# Nanobody substitutions at a lupin cupin surface

The site on this (S)-ureidoglycine aminohydrolase cupin domain-containing protein from Lupinus poses a mixed chemical problem. Its strands and adjoining loops present aromatic and aliphatic side chains alongside lysines, threonines and exposed backbone. A binder has to cover the nonpolar surface while replacing the hydrogen bonds that polar groups lose when water is displaced.

Target sequence, possibly one domain of the protein: MTISEINGVMIETQPPQSKLEMVGIKNWGVWESAPVKFTKTFTQAQVTAYIVEGKFNFTVEGNAETIELGVGDMANFPIDSIVTFDIIQPLKIRYLVEN

Starting nanobody: DVQLVESGGGLVQAGGSLRVSCAASGRTSSIYGMGWFRQAPGKEREFVAAIDLVNGDPYYADSVKGRFTISRDSAKNTVYLQMNSLKPEDTAVYYCAAGGSRYFFGGVPESEYDYWGQGTQVTVSS

Backbone model:
Amino acid sequence: MTISEINGVMIETQPPQSKLEMVGIKNWGVWESAPVKFTKTFTQAQVTAYIVEGKFNFTVEGNAETIELGVGDMANFPIDSIVTFDIIQPLKIRYLVEN
Amino acid sequence: DVQLVESGGGLVQAGGSLRVSCAASGRTSSIYGMGWFRQAPGKEREFVAAIDLVNGDPYYADSVKGRFTISRDSAKNTVYLQMNSLKPEDTAVYYCAAGGSRYFFGGVPESEYDYWGQGTQVTVSS
């Protein structure tokens, strides 16, 4: 279990099951995608994603570091972040949108 | 029950700019996103850009990031794609699509779109 931060994006690798239950992961939305590379700007809401299947890389604008997340990892993308996602395996996530 | 009409395609020299638009009509209250895909001859249709109609978040394919800008009319029934610094490889039929999801990464996979326009040709000459 590791918590880190890159340009405001909070990363938690392998959060314990007790945390997943506490945040109510089963009530989060579900999103799936085949491999694709795209850039999203988060303008009005932060998004927390938990990876159920697959993996992706991301890079936050203003930082050259590429971060890989896989099954069991969690990340929070804050308002005003500009993030390039590179989905490298068919992806399924649980996600929560907070204003 | 949603109709999409693209306009603004045409011929432009490399390095030039072009703006295409897509007007939605019908049961537009059921759409949460609109976007653009393109298909060059002999190639698969690919994602270009999309916008979330609820929160305004834009999404861009890596190949167009920094050159193309998606925006919307305040009435939310029309989206625009401003294409700057055009290259010959941007030559394609550009399709407007609507539907999508308010969920994370919404608007990128084709499966998120229920309605499609007929397409508008963009040709970039060298």
């Amino acid at each position: 279990m590791t918590i880190s931060e890159i340009n405001g994006v909070m990363i938690e690798t392998q959060p314990p099951q007790s945390k997943l239950e506490m945040v109510g992961i089963k009530n989060w939305g579900v999103w799936e995608s085949a491999p694709v590379k795209f850039t999203k700007t988060f303008t009005q809401a932060q998004v927390t994603a938990y990876i159920v299947e697959g993996k992706f890389n991301f890079t936050v604008e203003g930082n050259a570091e590429t971060i890989e997340l896989g099954v069991g990892d969690m990340a929070n993308f804050p308002i005003d972040s500009i993030v390039t996602f590179d989905i490298i395996q068919p992806l399924k996530i649980r996600y929560l949108v907070e204003n | 029950d949603v109709q999409l009409v693209e306009s603004g395609g045409g011929l432009v020299q490399a390095g030039g700019s072009l703006r295409v638009s897509c007007a939605a009509s019908g049961r537009t209250s059921s759409i949460y996103g609109m976007g653009w895909f393109r298909q060059a001859p002999g190639k698969e249709r690919e994602f270009v850009a999309a916008i979330d109609l609820v929160n305004g978040d834009p999404y861009y394919a890596d190949s167009v990031k920094g050159r193309f800008t998606i925006s919307r009319d305040s009435a939310k029934n029309t989206v625009y794609l401003q294409m700057n610094s055009l290259k010959p490889e941007d030559t394609a039929v550009y399709y407007c699509a609507a539907g999508g999801s308010r969920y994370f990464f919404g608007g990128v996979p084709e499966s998120e779109y229920d309605y499609w326009g007929q397409g508008t040709q963009v040709t970039v000459s060298s």

All structures and effects here are computed from predicted interfaces, not measured. Numbering is sequential along each chain and follows no antibody scheme.

In the starting model, the nanobody's CDR2 loop and neighbouring framework run along the target from Lys37 to Gln44, while CDR3 covers a hydrophobic patch that includes target Trp31, Phe38, Ile93 and Tyr95. Each step is compared with the parent sequence, meaning the best design up to that point.

## Step 1: P58G

P58G in CDR2 leaves computed binding about the same. Glycine gives up the proline ring's contact with target Thr41 but keeps the backbone-to-backbone hydrogen bond to that residue. This bond needs no side chain, which may explain the tolerance. The parent sequence keeps Pro58.

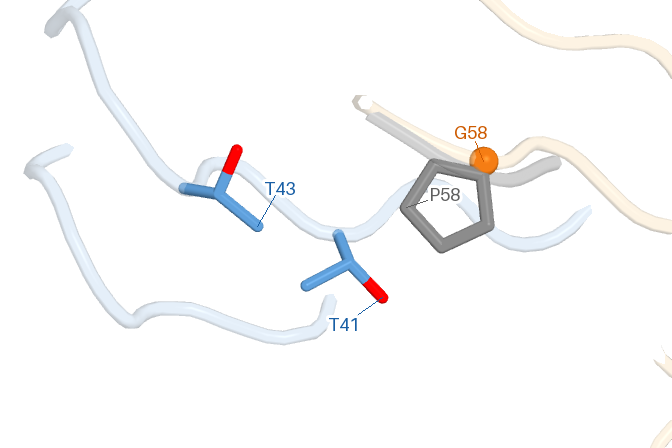
P58G beside target Thr41 and Thr43, with the old side chain in gray, the new residue in orange and the target in blue. Dashes in these pictures mark polar contacts in a single prediction; some don't hold up in repeat predictions, and the text doesn't count them.

## Step 2: Y103F

The CDR3 substitution Y103F underperforms in silico and is dropped. Tyr103 only grazes target Trp31 and Tyr95, yet without its hydroxyl the nanobody cannot be placed reliably. Such faint contacts do not explain the loss.

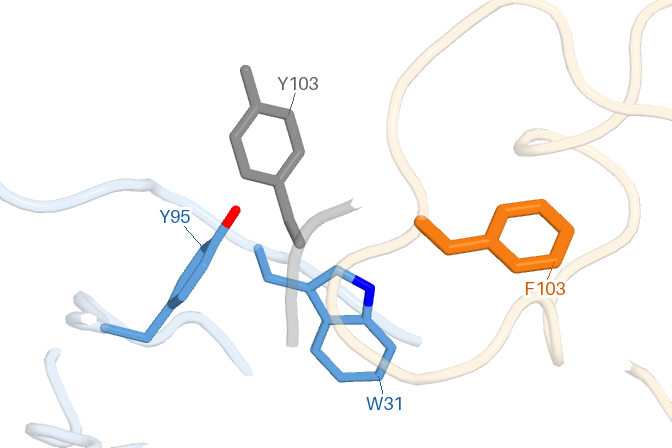
Y103F overlaid on the parent pose, near target Trp31 and Tyr95.

## Step 3: V108I

V108I in CDR3 is expected to reduce affinity. Val108 rests against target Val36 and Phe38, whereas the isoleucine variant has no dependable binding geometry. Both side chains are hydrophobic and beta-branched, so a lack of room for the extra carbon is a plausible cause. Val108 stays.

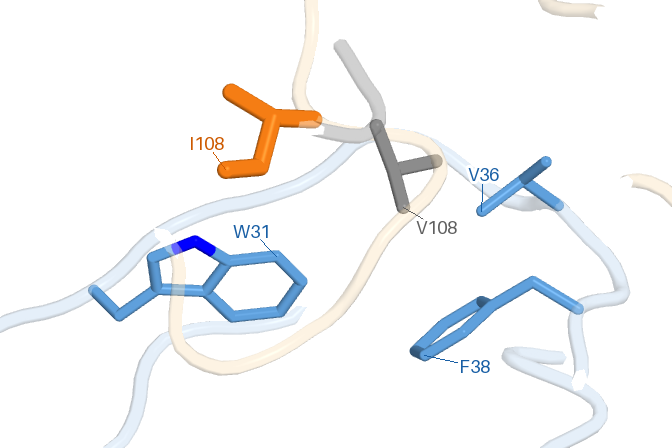
V108I with target Trp31, Val36 and Phe38.

## Step 4: D57Y

With D57Y in CDR2, computed binding goes down. Asp57 forms a salt bridge with target Lys40, touches Phe42, and hydrogen bonds to both the backbone and side chain of Thr43. Tyrosine removes the charge and adds a bulky ring, probably disrupting this network, although its placement is uncertain. The parent sequence is unchanged.

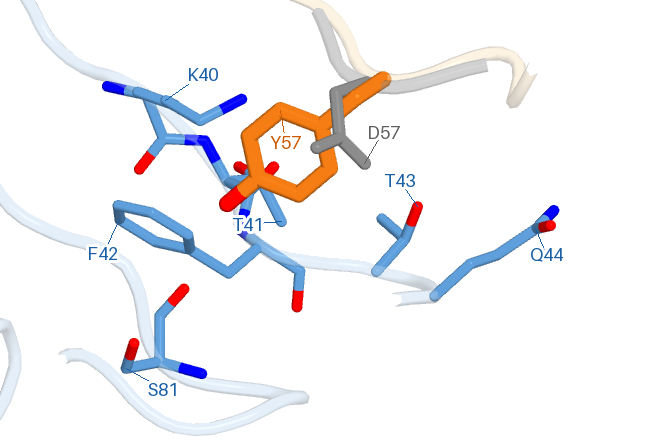
D57Y laid onto the parent pose, with target Lys40 through Gln44 and Ser81.

## Step 5: Y59D and F105V

The predicted effect of Y59D in CDR2 together with F105V in CDR3 is negative, and neither is kept. Tyr59 lies against target Phe38 and Lys40 and hydrogen bonds to the lysine. Phe105 nestles among target Trp31, Phe38, Phe85 and Ile93. The variant yields no trustworthy complex. Removing two rings probably sacrifices nonpolar contact, but the cost cannot be assigned to either substitution.

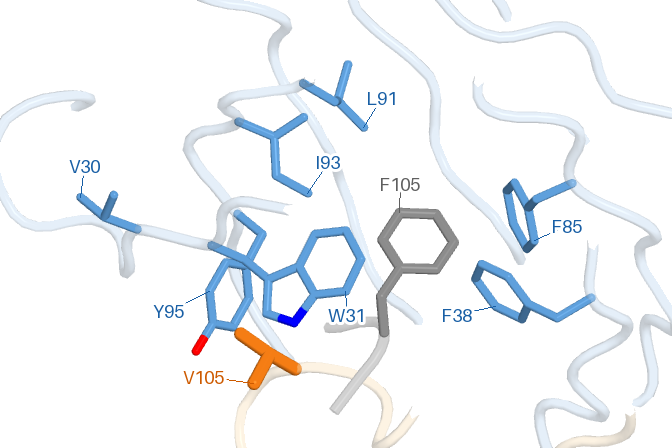
F105V on the parent pose, among target residues including Trp31, Phe38, Phe85 and Ile93.

## Step 6: N55K

N55K in CDR2 is expected to hurt. Asn55 leans on target Gln44 and hydrogen bonds to it through the binder's backbone, while the lysine variant's position is unresolved. A positive charge may be poorly accommodated beside this target loop. The substitution is discarded.

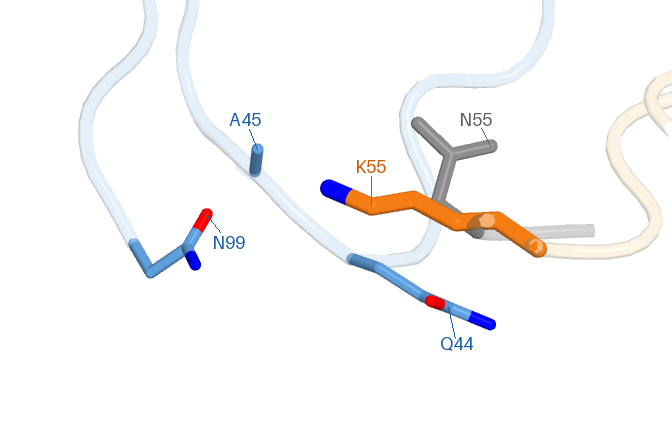
N55K near target Gln44, Ala45 and Asn99.

## Step 7: D57T and Y59D

Combining D57T and Y59D in CDR2 lowers computed binding. Both original residues engage target Lys40, one by a salt bridge and the other by packing and a hydrogen bond. The pair effectively moves a negative charge two positions along the binder, and no convincing bound arrangement results. Either substitution could be responsible, and neither carries forward.

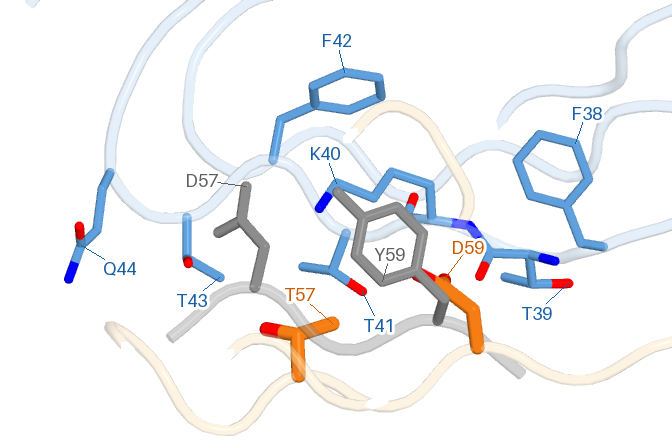
D57T and Y59D along the target segment from Phe38 to Gln44.

## Step 8: V108R

V108R underperforms the parent sequence in silico. A long, charged side chain replaces the compact one touching target Val36 and Phe38, and the modelled complex becomes unreliable. Taken with V108I, this suggests that the spot suits a small hydrophobic group. Valine is retained.

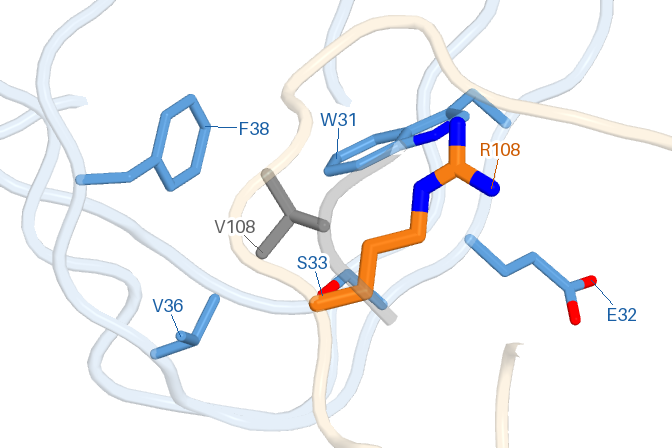
V108R with target Trp31, Glu32, Ser33, Val36 and Phe38.

## Step 9: D57T

On its own, D57T is expected to reduce affinity, so Asp57 remains. Threonine can hydrogen bond but cannot replace the salt bridge to target Lys40, and the variant has no well-defined pose. This substitution is therefore enough to cause a predicted loss without Y59D, whose individual effect remains unknown.

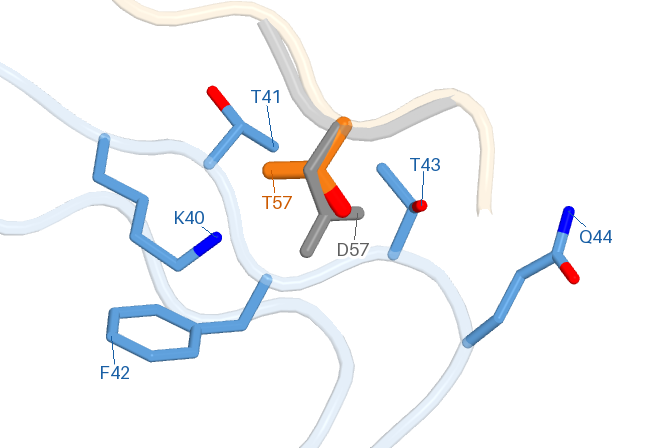
D57T superimposed on the parent pose, beside target Lys40 through Gln44.

## Step 10: P58V

With P58V in CDR2, computed binding goes up. Valine preserves the backbone pairing and side-chain contact with target Thr41, and its backbone makes a further hydrogen bond to that residue. Unlike proline, valine has an amide hydrogen to donate. So does glycine, which brings no gain, so valine's packing and preference for extended strands may also matter. P58V enters the parent sequence.

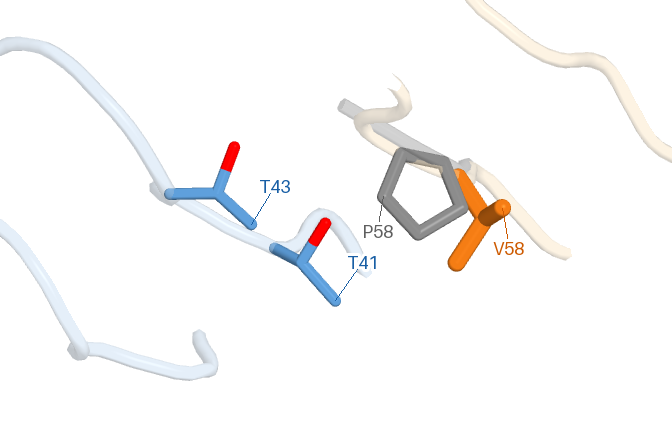
P58V beside target Thr41 and Thr43.

## Step 11: F104P

The predicted effect of F104P in CDR3 is negative. In the current parent sequence, Phe104 contacts target Val47 and Tyr95, and proline reaches the same partners. The contacts alone do not account for the result, though proline may bury less surface or constrain the loop unfavourably. Phe104 is kept.

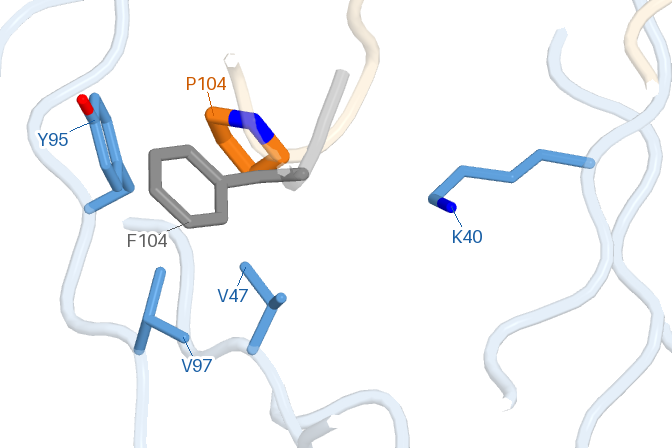
F104P with target Lys40, Val47, Tyr95 and Val97.

## Step 12: D57V and F105R

Together, D57V and F105R are expected to reduce affinity greatly, and both are dropped. Asp57 holds target Lys40 and Thr43, while Phe105 now sits among target Trp31, Phe42, Ala49, Phe77, Phe85 and Ile93. The variant cannot be positioned with confidence. It takes a charge out of a polar network and puts another into a hydrophobic cluster, and either mismatch could contribute.

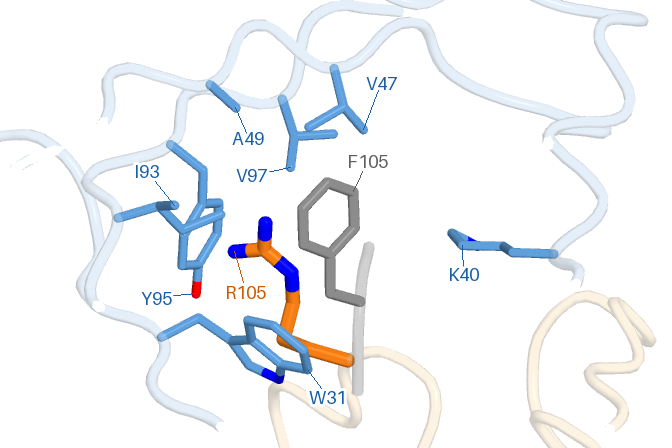
F105R placed on the parent pose, with target residues including Trp31, Val47, Ala49 and Ile93.

## Step 13: N55L

N55L in CDR2 outperforms the parent sequence by a wide margin in silico and is carried forward. The binder's backbone hydrogen bonds to target Thr43 and Gln44 persist, while side-chain contact shifts from Gln44 to Ala45. Given the loss with lysine, an uncharged, nonpolar group may suit the surroundings of the alanine methyl. Still, this modest shift hardly explains so large a gain.

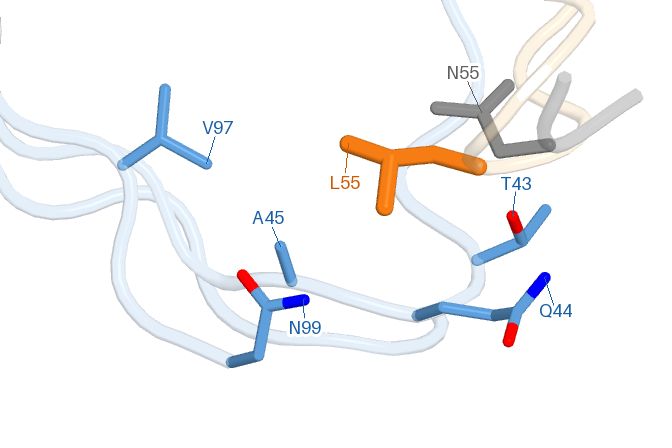
N55L near target Thr43, Gln44, Ala45, Val97 and Asn99.

## Step 14: Y59Q and P109E

Pairing Y59Q in CDR2 with P109E in CDR3 is expected to enhance affinity, and both join the parent sequence. Gln59 still lies against target Phe38 and Lys40 but lacks tyrosine's hydrogen bond to the lysine. Glu109 gives up proline's contact with target Trp31, stays against Ser33, and adds hydrogen bonds to Ser33 and the Ala34 backbone, both natural donors for a carboxylate.

Elsewhere, binder Tyr103 gains a hydrogen bond to target Lys40 and contact with Lys40 and Val47, while binder Leu55 loses touch with target Ala45. Neither substitution can be credited separately.

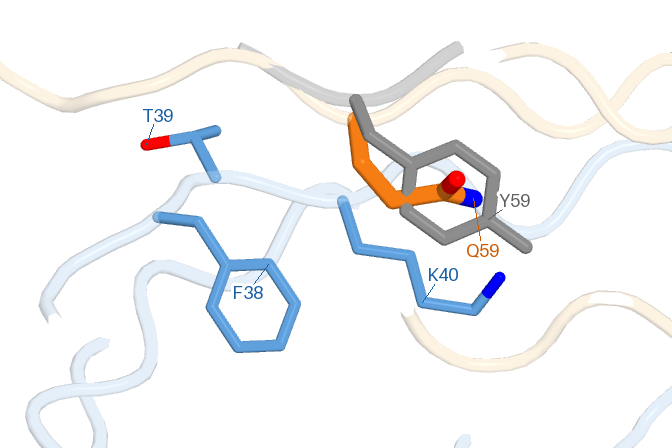
Y59Q beside target Phe38, Thr39 and Lys40.

## Step 15: D57G

D57G sends computed binding sharply down. Glycine has no side chain to pair with target Lys40 or hydrogen bond to Thr43, and no credible pose emerges. Added flexibility may contribute, but the missing carboxylate is common to every replacement tried here and is the simplest explanation. Asp57 stays.

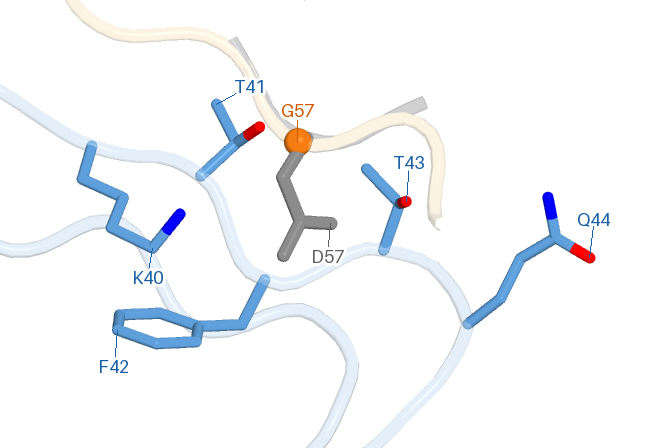
D57G overlaid on the parent pose, with target Lys40 through Gln44.

## Step 16: Y103R

The predicted effect of Y103R is roughly neutral. Tyr103 by now hydrogen bonds to target Lys40 and touches Lys40, Val47, Tyr95 and Val97, whereas arginine finds no consistent partner. Binder Phe105 also trades its contacts with target Lys40 and Ile93 for Tyr95, binder Leu55 regains target Ala45, and the backbone of binder Asp57 gains a hydrogen bond to target Thr43. These adjustments may offset the loss. The parent sequence keeps Tyr103.

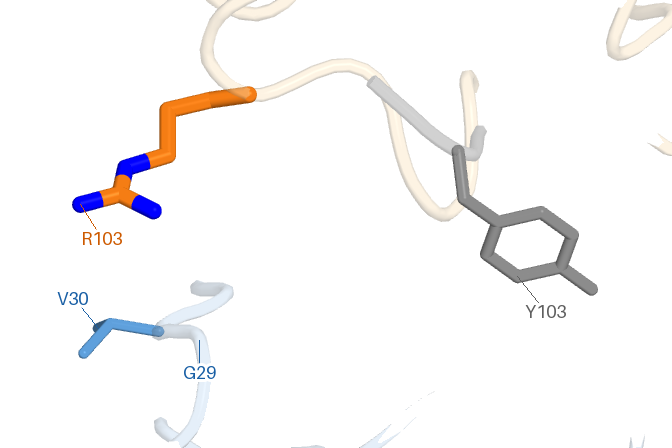
Y103R with the earlier binder laid onto the new pose, near target Gly29 and Val30.

## Step 17: L55M

L55M performs about as well as the parent sequence in silico. Methionine keeps the backbone hydrogen bonds to target Thr43 and Gln44 and adds side-chain contact with Gln44, while binder Val108 loses contact with target Val36. The tie is consistent with a position that accepts more than one nonpolar shape. Leu55 is retained.

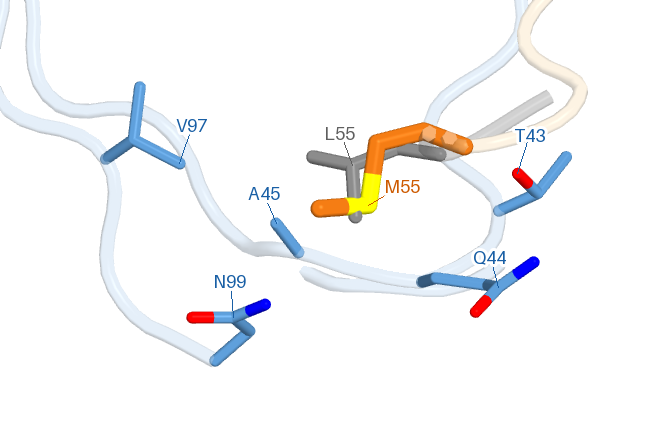
L55M near target Thr43, Gln44, Ala45, Val97 and Asn99.

## The resulting design

The best design overall carries N55L, P58V, Y59Q and P109E. It far outperforms the starting nanobody in silico, and its interface is predicted with confidence.

Final sequence: DVQLVESGGGLVQAGGSLRVSCAASGRTSSIYGMGWFRQAPGKEREFVAAIDLVLGDVQYADSVKGRFTISRDSAKNTVYLQMNSLKPEDTAVYYCAAGGSRYFFGGVEESEYDYWGQGTQVTVSS

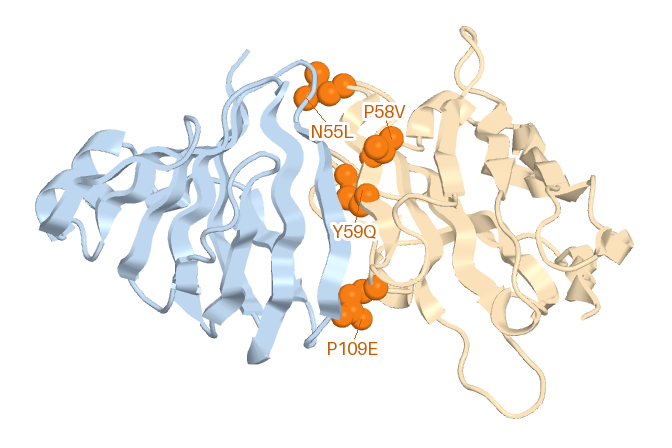
The whole final complex, with the target in pale blue, the binder in pale orange and side chains that differ from the start as orange spheres.

## What this target wants from a binder

The predictions favour a binder that pairs its backbone with the target strand, with Val58, Tyr60 and Asp62 bonding to target Thr41, Thr39 and Lys37 respectively. Acidic side chains meet the lysines along this stretch. The clearest requirement is binder Asp57, facing target Lys40 and Thr43. Binder Asp62 also forms a salt bridge with target Lys37, and binder Lys65 hydrogen bonds to target Thr84, though neither is varied. Around Asp57, the models prefer valine at position 58 and leucine or methionine at position 55.

In CDR3, the predictions favour nonpolar cover for the hydrophobic patch: Phe105 against target Trp31, Val47 and Ile93, and a compact Val108 against target Trp31, Val36 and Phe38. The evidence for Phe105 comes only from paired substitutions. Polar groups fit alongside, where binder Glu109 hydrogen bonds to target Ser33 and Ala34, and binder Glu112 to target Trp31. Glu109 is supported only in combination with Gln59. Position 103 gives no simple rule, since phenylalanine underperforms in one background and arginine is neutral in another.

The predictions argue against removing the carboxylate at binder position 57, and against lysine at 55, proline at 104 and larger side chains at 108. With less certainty, they also disfavour aspartate at 59 and a small or charged residue at 105.